# A minibinder at the strand edge of a RelE/ParE toxin

The target, a type II toxin-antitoxin system RelE/ParE family toxin from Haliscomenobacteraceae: MPTRHILITPAAQAGLTQARDYLNERRDGLGDEFINDFLDVVNPLLSFPDLYPPVRGKIRRGIVNRFRYIFTYIVQDDAIVIARVIHGRTNTEYY

The starting 84-residue minibinder: MKKVTVKIRDAETGELLDTIVMEAKSVMELSLNLDFPKELKKKIKGSKLSEDGLYKLTFSIEGSTETKNAKFFRHKGTPFIILE

Here is the predicted structure of the unmutated complex.
């Protein structure tokens, strides 16, 4: 089995933190639920790296549906690289 | 290539569990490398650490006083590295 992993870049980590903090301000624990959903959504990408279609070049875009956050990712030989995590309403600025 | 020292700590207790030294051009390059999760797993297994644990990684690059941090954990078997 290939030993790929998920790499979350500093930019994506910052987006996850911002989303978590925003959601926790709205309701205690909501941001933690978002983080868990995000991990569950990206987990299958090791087995199905092409699950989401490319949106520009090699950049692909997935969705954390319940929370309407999107993430972008790139498939590398040894890793799935999560590049951005942003709220869906601002998606057009980070295409 | 430079020597990158990686200190592996239990994220909850702060206890230093192990240290590895690898060669890479940068922390980003090291983090993309297939061998890096394998080396982390070897150190965790050899020290009888839990595979479900949360670990804090501190990277020190040869010749630099700057350090960089990351977290390493598994979620449903998948290894995650989060660069900070």
């Amino acid at each position: 089995m290939p030993t790929r992993h998920i790499l979350i870049t500093p930019a994506a980590q910052a987006g996850l933190t911002q989303a978590r903090d925003y959601l926790n301000e709205r309701r205690d624990g909501l941001g933690d639920e978002f983080i868990n959903d995000f991990l569950d959504v990206v987990n299958p990408l090791l087995s199905f790296p092409d699950l989401y279609p490319p949106v520009r070049g090699k950049i692909r875009r997935g969705i954390v549906n319940r929370f309407r956050y999107i993430f972008t990712y790139i498939v590398q030989d040894d890793a799935i690289v999560i590049a951005r995590v942003i709220h869906g309403r601002t998606n057009t600025e980070y295409y | 290539m430079k020597k990158v020292t990686v200190k592996i700590r239990d994220a909850e207790t702060g206890e230093l569990l192990d240290t590895i030294v690898m060669e890479a051009k940068s922390v980003m390059e090291l983090s993309l490398n297939l061998d890096f999760p394998k080396e982390l797993k070897k150190k965790i297994k050899g020290s009888k650490l839990s595979e479900d644990g949360l670990y804090k990684l501190t990277f020190s690059i040869e010749g630099s006083t700057e350090t960089k941090n990351a977290k390493f954990f598994r979620h449903k078997g998948t290894p995650f590295i989060i660069l900070e």

The site has three parts. Binder strand 5 pairs through its backbone with target Ile6 and Ile8. On one side, binder Phe73, His75, Lys76 and Phe80 meet the target helix carrying Leu39, Asp40 and Val42. On the other, binder helices 1 and 2 cover target Thr3, His5, Leu7 and Asp78.

All structures and binding effects here are model predictions, not experimental findings. Substitutions are always in the binder, and each mutant is built on and compared with the reference, the best design so far.

## The binder's helices and the strand beside them

For Ser31 to Asn, predicted binding is lower. Ser31, in helix 1, lies against target Leu7 and makes a backbone hydrogen bond to target His5. Asn keeps neither contact, and binder Leu32 and Leu34 lose contacts too, suggesting that the larger amide fits poorly.

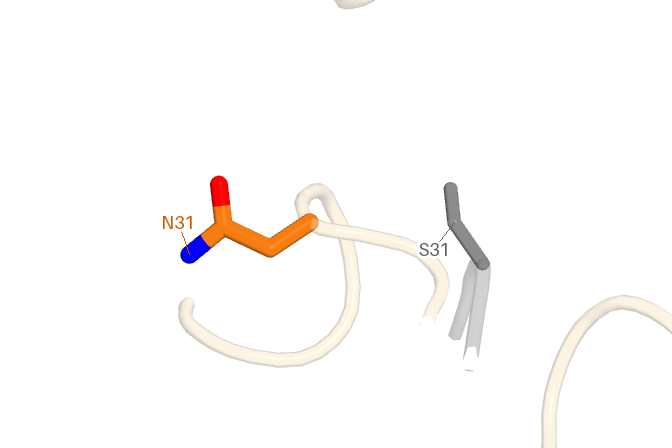
Ser31 to Asn, old binder overlaid on the new pose, with no target residue near enough to draw; close-ups show old side chains gray, new ones orange and target residues blue. Only one of the repeated predictions is pictured each time, with dashes for its possible hydrogen bonds; some don't hold up in repeat predictions, and the text doesn't count them.

Ile81 to Trp gives a predicted loss in affinity. Trp preserves the strand pairing and the packing against target His5 and Leu7, but binder Leu34 stops packing against target Thr3 and Asp78. The bulky indole may displace the neighboring helix.

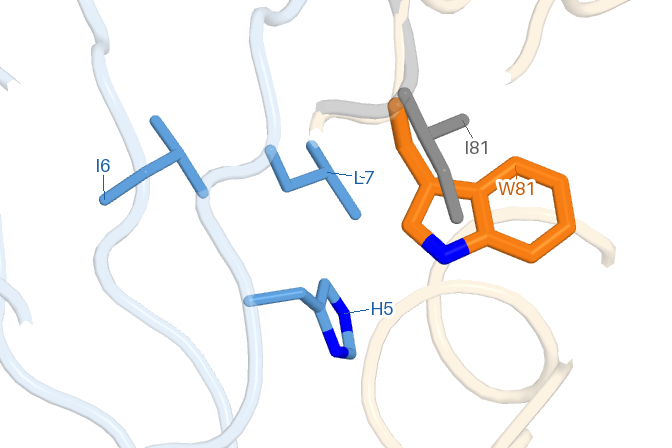
Ile81 to Trp, with target His5, Ile6 and Leu7.

Leu34 to Phe with Thr65 to Ser leaves modelled affinity about unchanged, and the reference stays. Phe34, in helix 2, gives up target Thr3 and Asp78 and only grazes His5, while loop position 65 stays off the interface. A new salt bridge from binder Asp35 to target Arg4 may compensate.

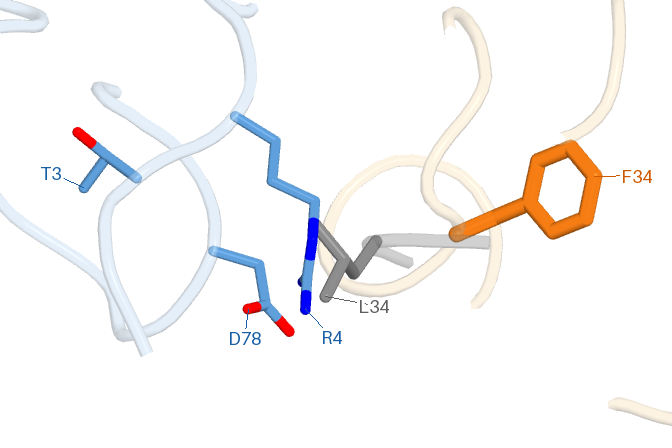
Leu34 to Phe, with target Thr3, Arg4 and Asp78.

Combining Leu32 to Tyr, Leu34 to Arg and Phe73 to Tyr is a predicted loss for binding. Tyr32 reaches beyond target Leu7 to Ile8, Thr9 and Val81, Arg34 forms a salt bridge with target Asp78, and Tyr73 adds target Ile35. These richer contacts do not explain the loss.

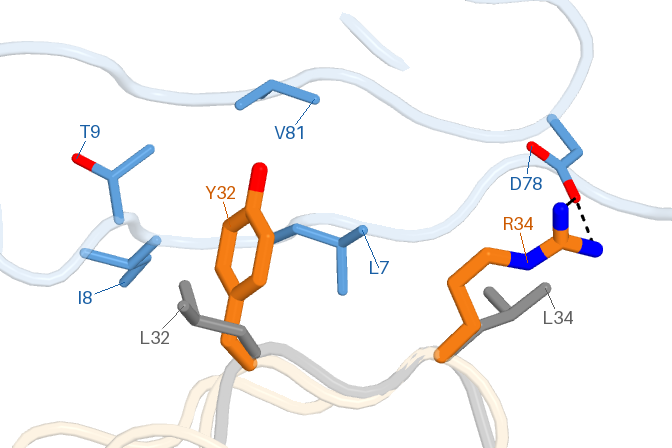
Leu32 to Tyr and Leu34 to Arg, old binder overlaid on the new pose, with target Leu7, Ile8, Thr9, Asp78 and Val81.

For Met28 to Phe, Pro37 to Leu and Glu84 to Asn together, the computed verdict is much worse. Position 28 loses its faint touch on target Leu7, position 37 moves from target His5 to Leu7, and Asn84 settles against target Gln13. No single substitution can be blamed.

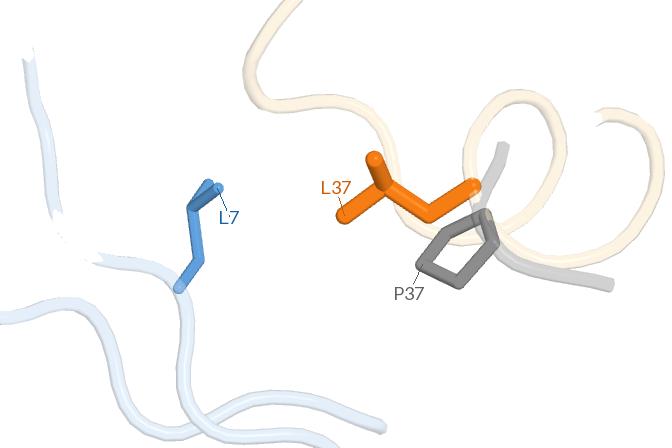
Pro37 to Leu, old binder overlaid on the new pose, with target Leu7.

Applied to the reference, Ser31 to Asn with Asn33 to Tyr disfavors predicted binding. The contacts lost with Asn31 alone disappear again. Loop residue Tyr33 merely trades light contact with target His5 and Asp78 for light contact with Leu7, offering no apparent rescue.

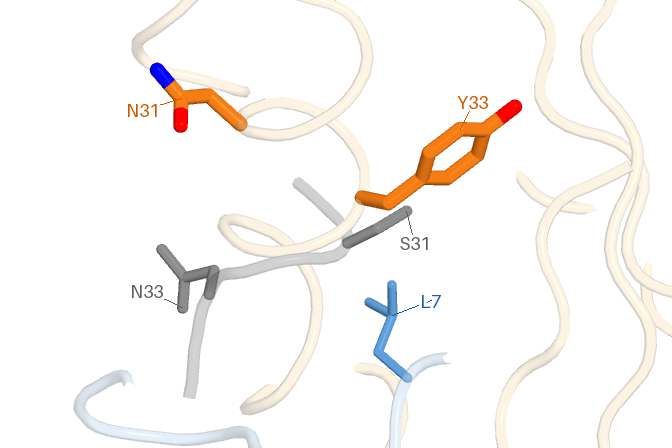
Ser31 to Asn and Asn33 to Tyr, old binder overlaid on the new pose, with target Leu7.

For Lys41 to Leu, predicted binding is higher, and this mutant becomes the reference. Neither side chain touches the target steadily, and binder Leu34 even loses its backbone hydrogen bond to target Asp78. The benefit is presumably indirect, perhaps through steadier packing of helix 2.

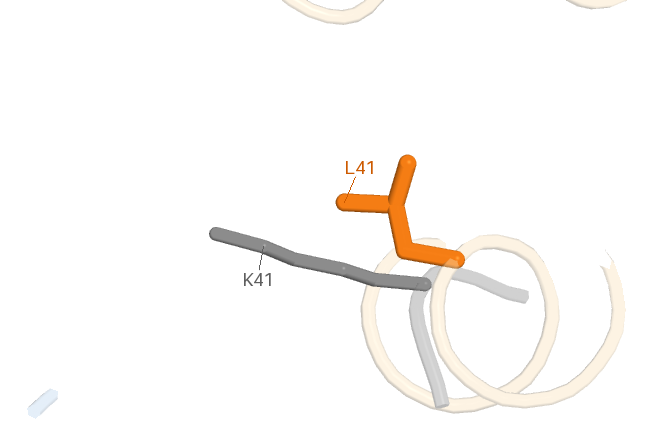
Lys41 to Leu, with no target residue near enough to draw.

## The target helix and the opposite flank

His75 to Asn brings a computed loss in affinity. Both side chains, on strand 4, pack against target Leu39, but only His hydrogen-bonds to target Asp40. The shorter Asn probably cannot reach the carboxylate.

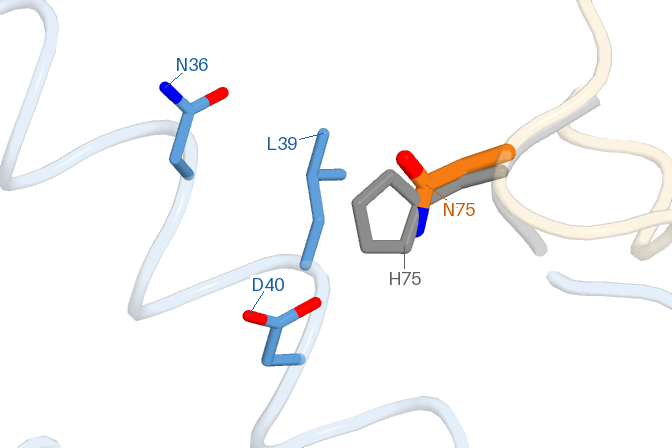
His75 to Asn, with target Asn36, Leu39 and Asp40.

Ser31 to Ala severely compromises modelled affinity. Ala retains the backbone hydrogen bond to target His5 and the packing on Leu7, so these contacts do not explain the drop. Since Asn also scores lower, both serine's small size and its hydroxyl may matter.

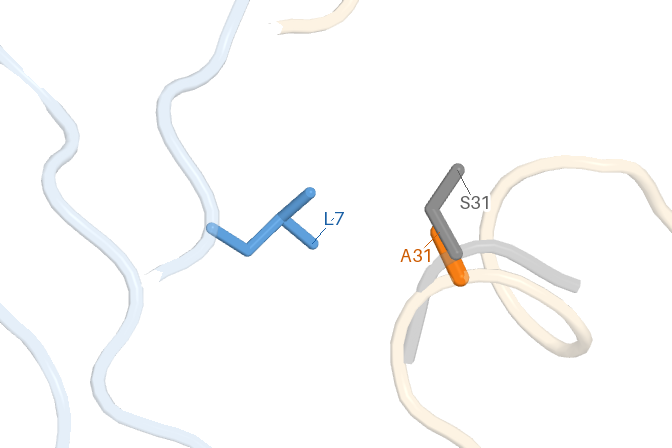
Ser31 to Ala, with target Leu7.

Phe73 to Gln is a predicted loss for binding. The phenyl ring on strand 4 rests on target Leu39, which Gln only brushes. A flexible polar amide is probably poor cover for this hydrophobic patch.

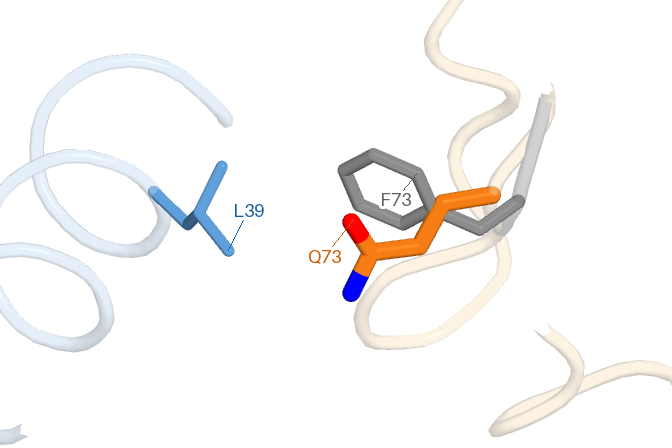
Phe73 to Gln, with target Leu39.

For Leu34 to Phe, Lys76 to Tyr and Phe80 to Leu, the prediction is far worse, and the model cannot place the binder reliably. In the reference, Lys76 forms a salt bridge with target Asp40, and Phe80 packs against target Ile6, Ile8, Leu39 and Val42. Phe34 was tolerated earlier, so suspicion falls on the lost charge and ring.

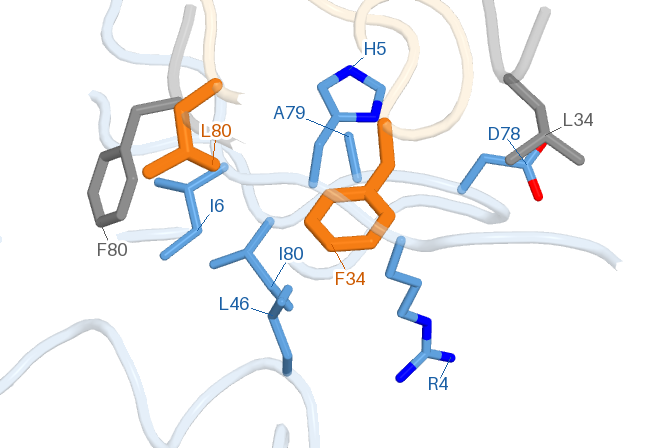
Leu34 to Phe and Phe80 to Leu, overlaid on the earlier pose, with target Arg4, His5, Ile6, Leu46, Asp78, Ala79 and Ile80.

Lys38 to Arg with His75 to Met strongly disfavors predicted binding, leaving the binder's position uncertain. In the reference, Lys38 hydrogen-bonds to the backbone of target Met1. Arg could in principle do likewise, whereas Met cannot replace His75 as a donor to target Asp40, making it the likelier cause.

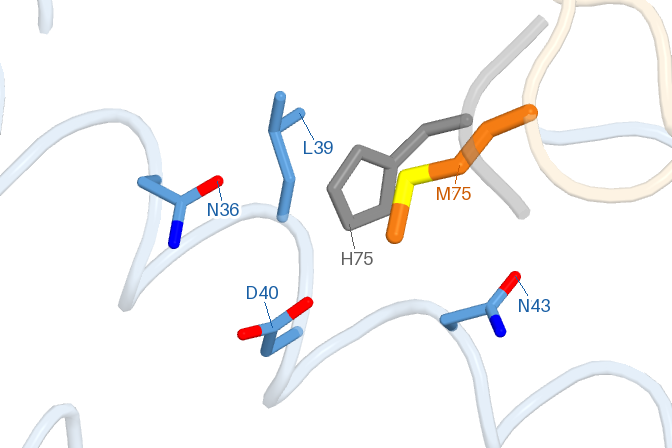
His75 to Met, overlaid on the earlier pose, with target Asn36, Leu39, Asp40 and Asn43.

For Leu32 to Phe with His75 to Asn, predicted binding is much lower. The bond to target Asp40 is again absent, but now the binder also shifts: position 32 leaves target Leu7, and binder Ser31 loses its contacts. Asn75 alone costs less, which suggests that the ring at 32 adds to the damage.

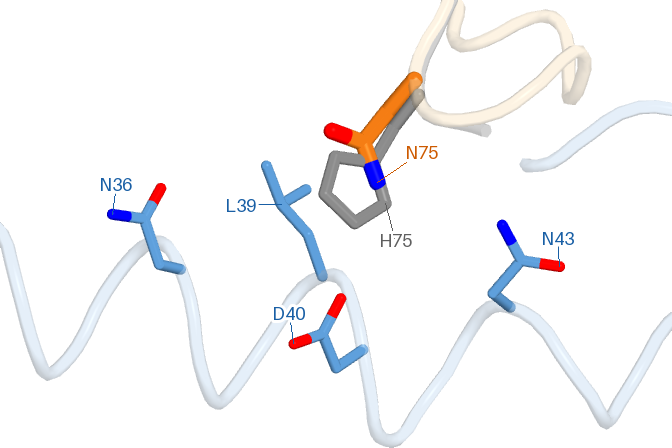
His75 to Asn, with target Asn36, Leu39, Asp40 and Asn43.

## The rim and center of the strand pairing

Leu32 to Ala with Leu34 to Ser gives a predicted gain in affinity, and both enter the reference. Ala32 trades firm packing on target Leu7 for light contact with His5, Leu7, Gln76, Asp78 and Ala79. Ser34 lets go of target Pro2 and Thr3 but hydrogen-bonds to Asp78 through its backbone. Together, the smaller residues may seat the helices more comfortably.

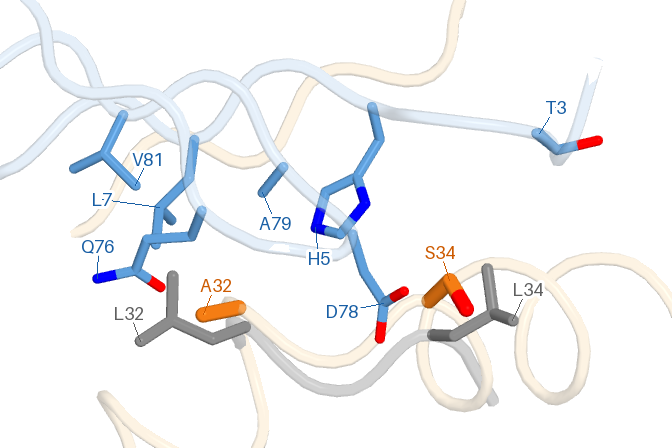
Leu32 to Ala and Leu34 to Ser, with target Thr3, His5, Leu7, Gln76, Asp78, Ala79 and Val81.

Combining His75 to Asp, Phe80 to Lys and Leu83 to Val sharply compromises computed affinity, and no dependable complex emerges. On the reference pose, Asp75 would face the like charge of target Asp40, and Lys80 would bring charge into a hydrophobic patch. Val83 also shortens a side chain that covers target Leu7 and Pro10. Any of these could contribute.

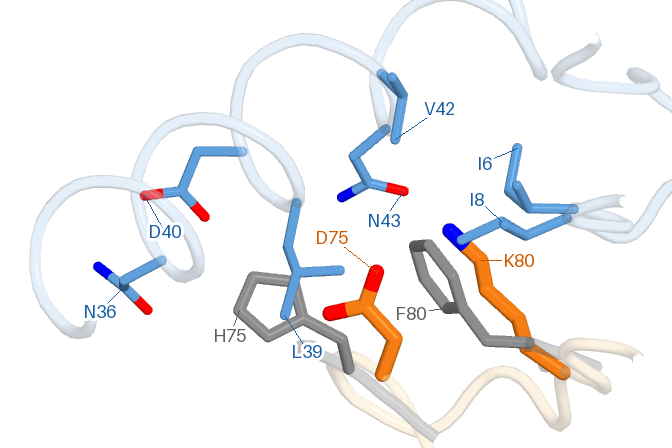
His75 to Asp and Phe80 to Lys, overlaid on the earlier pose, with target Ile6, Ile8, Asn36, Leu39, Asp40, Val42 and Asn43.

Asn33 to Thr, Pro37 to Leu and Thr78 to Ala together are a predicted gain for binding, and all are carried forward. Thr33 remains peripheral, Leu37 adds target Thr3 to its His5 contact, and binder Met28 now meets target Thr9. Ala78 surrenders a hydrogen bond to target Asn43 and most packing on Leu46. The extra hydrophobic contact may outweigh this, but Leu37 also appeared in a large loss, so credit stays with the group.

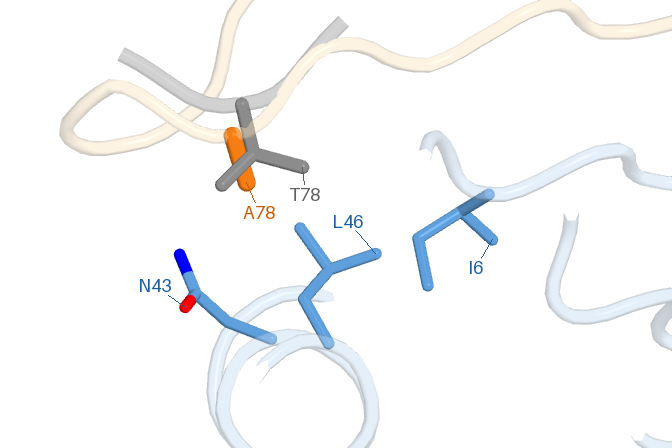
Thr78 to Ala, with target Ile6, Asn43 and Leu46.

For Phe73 to Tyr, Pro79 to Asp and Glu84 to Lys, the modelled result is much worse. Tyr73 gains packing and a hydrogen bond to target Gln13, while Lys84 stays marginal. Asp79, however, loses the packing on target His5 and the backbone pairing with Ile6, and binder Ser31 disengages. A frayed strand pairing is a plausible cause.

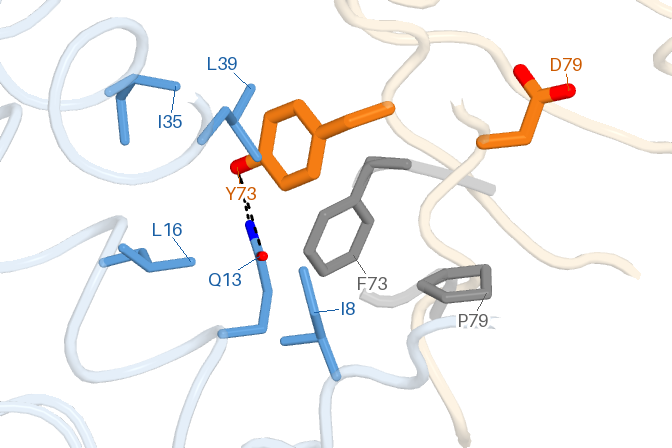
Phe73 to Tyr and Pro79 to Asp, old binder overlaid on the new pose, with target Ile8, Gln13, Leu16, Ile35 and Leu39.

Applied together, Leu37 to Lys, Phe73 to Trp and Phe80 to Ser strongly disfavor predicted binding, with no trustworthy placement of the binder. All three original residues pack against the target. Ser80 would leave the patch around target Ile6 and Leu39 uncovered, though the charge at 37 or bulk at 73 may also matter.

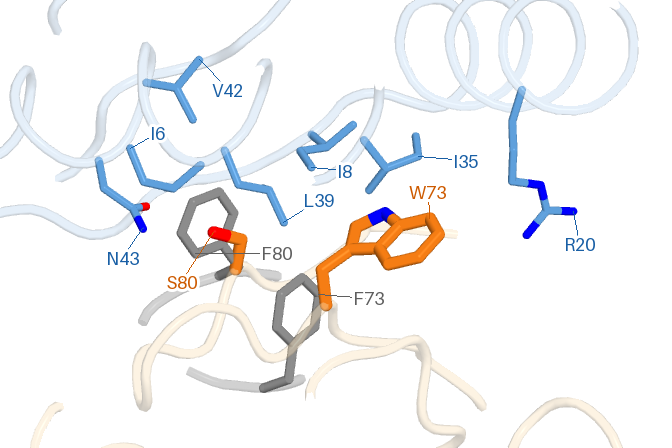
Phe73 to Trp and Phe80 to Ser, with target Ile6, Ile8, Arg20, Ile35, Leu39, Val42 and Asn43.

## What the target asks of a binder

The best design carries Ala32, Thr33, Ser34, Leu37, Leu41 and Ala78, and is predicted to bind far better than the start, with a confidently modelled interface.

Its sequence: MKKVTVKIRDAETGELLDTIVMEAKSVMELSATSDFLKELLKKIKGSKLSEDGLYKLTFSIEGSTETKNAKFFRHKGAPFIILE

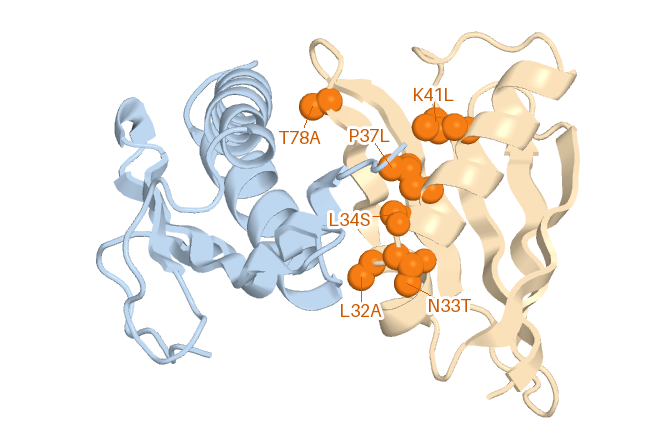
The final complex, target pale blue and binder pale orange, with side chains that differ from the start as orange spheres.

The predictions favor an intact strand from binder Pro79 to Leu83, paired with target Ile6 and Ile8, with Ile rather than Trp at 81. They favor Phe73 and Phe80 as hydrophobic cover for target Leu39 and its neighbors, and His75 and Lys76 as donor and positive charge for target Asp40. The evidence for Lys76, Pro79, Phe80 and Leu83 comes only from combined substitutions.

On the flank facing target His5, Leu7 and Asp78, they favor Ser31 specifically, small residues at 32 and 34 together, and Leu41 just off the interface. They argue against aromatic bulk at 32, polar replacements for the phenylalanines, losing the hydrogen bond to target Asp40, and adding contacts at the expense of strand pairing.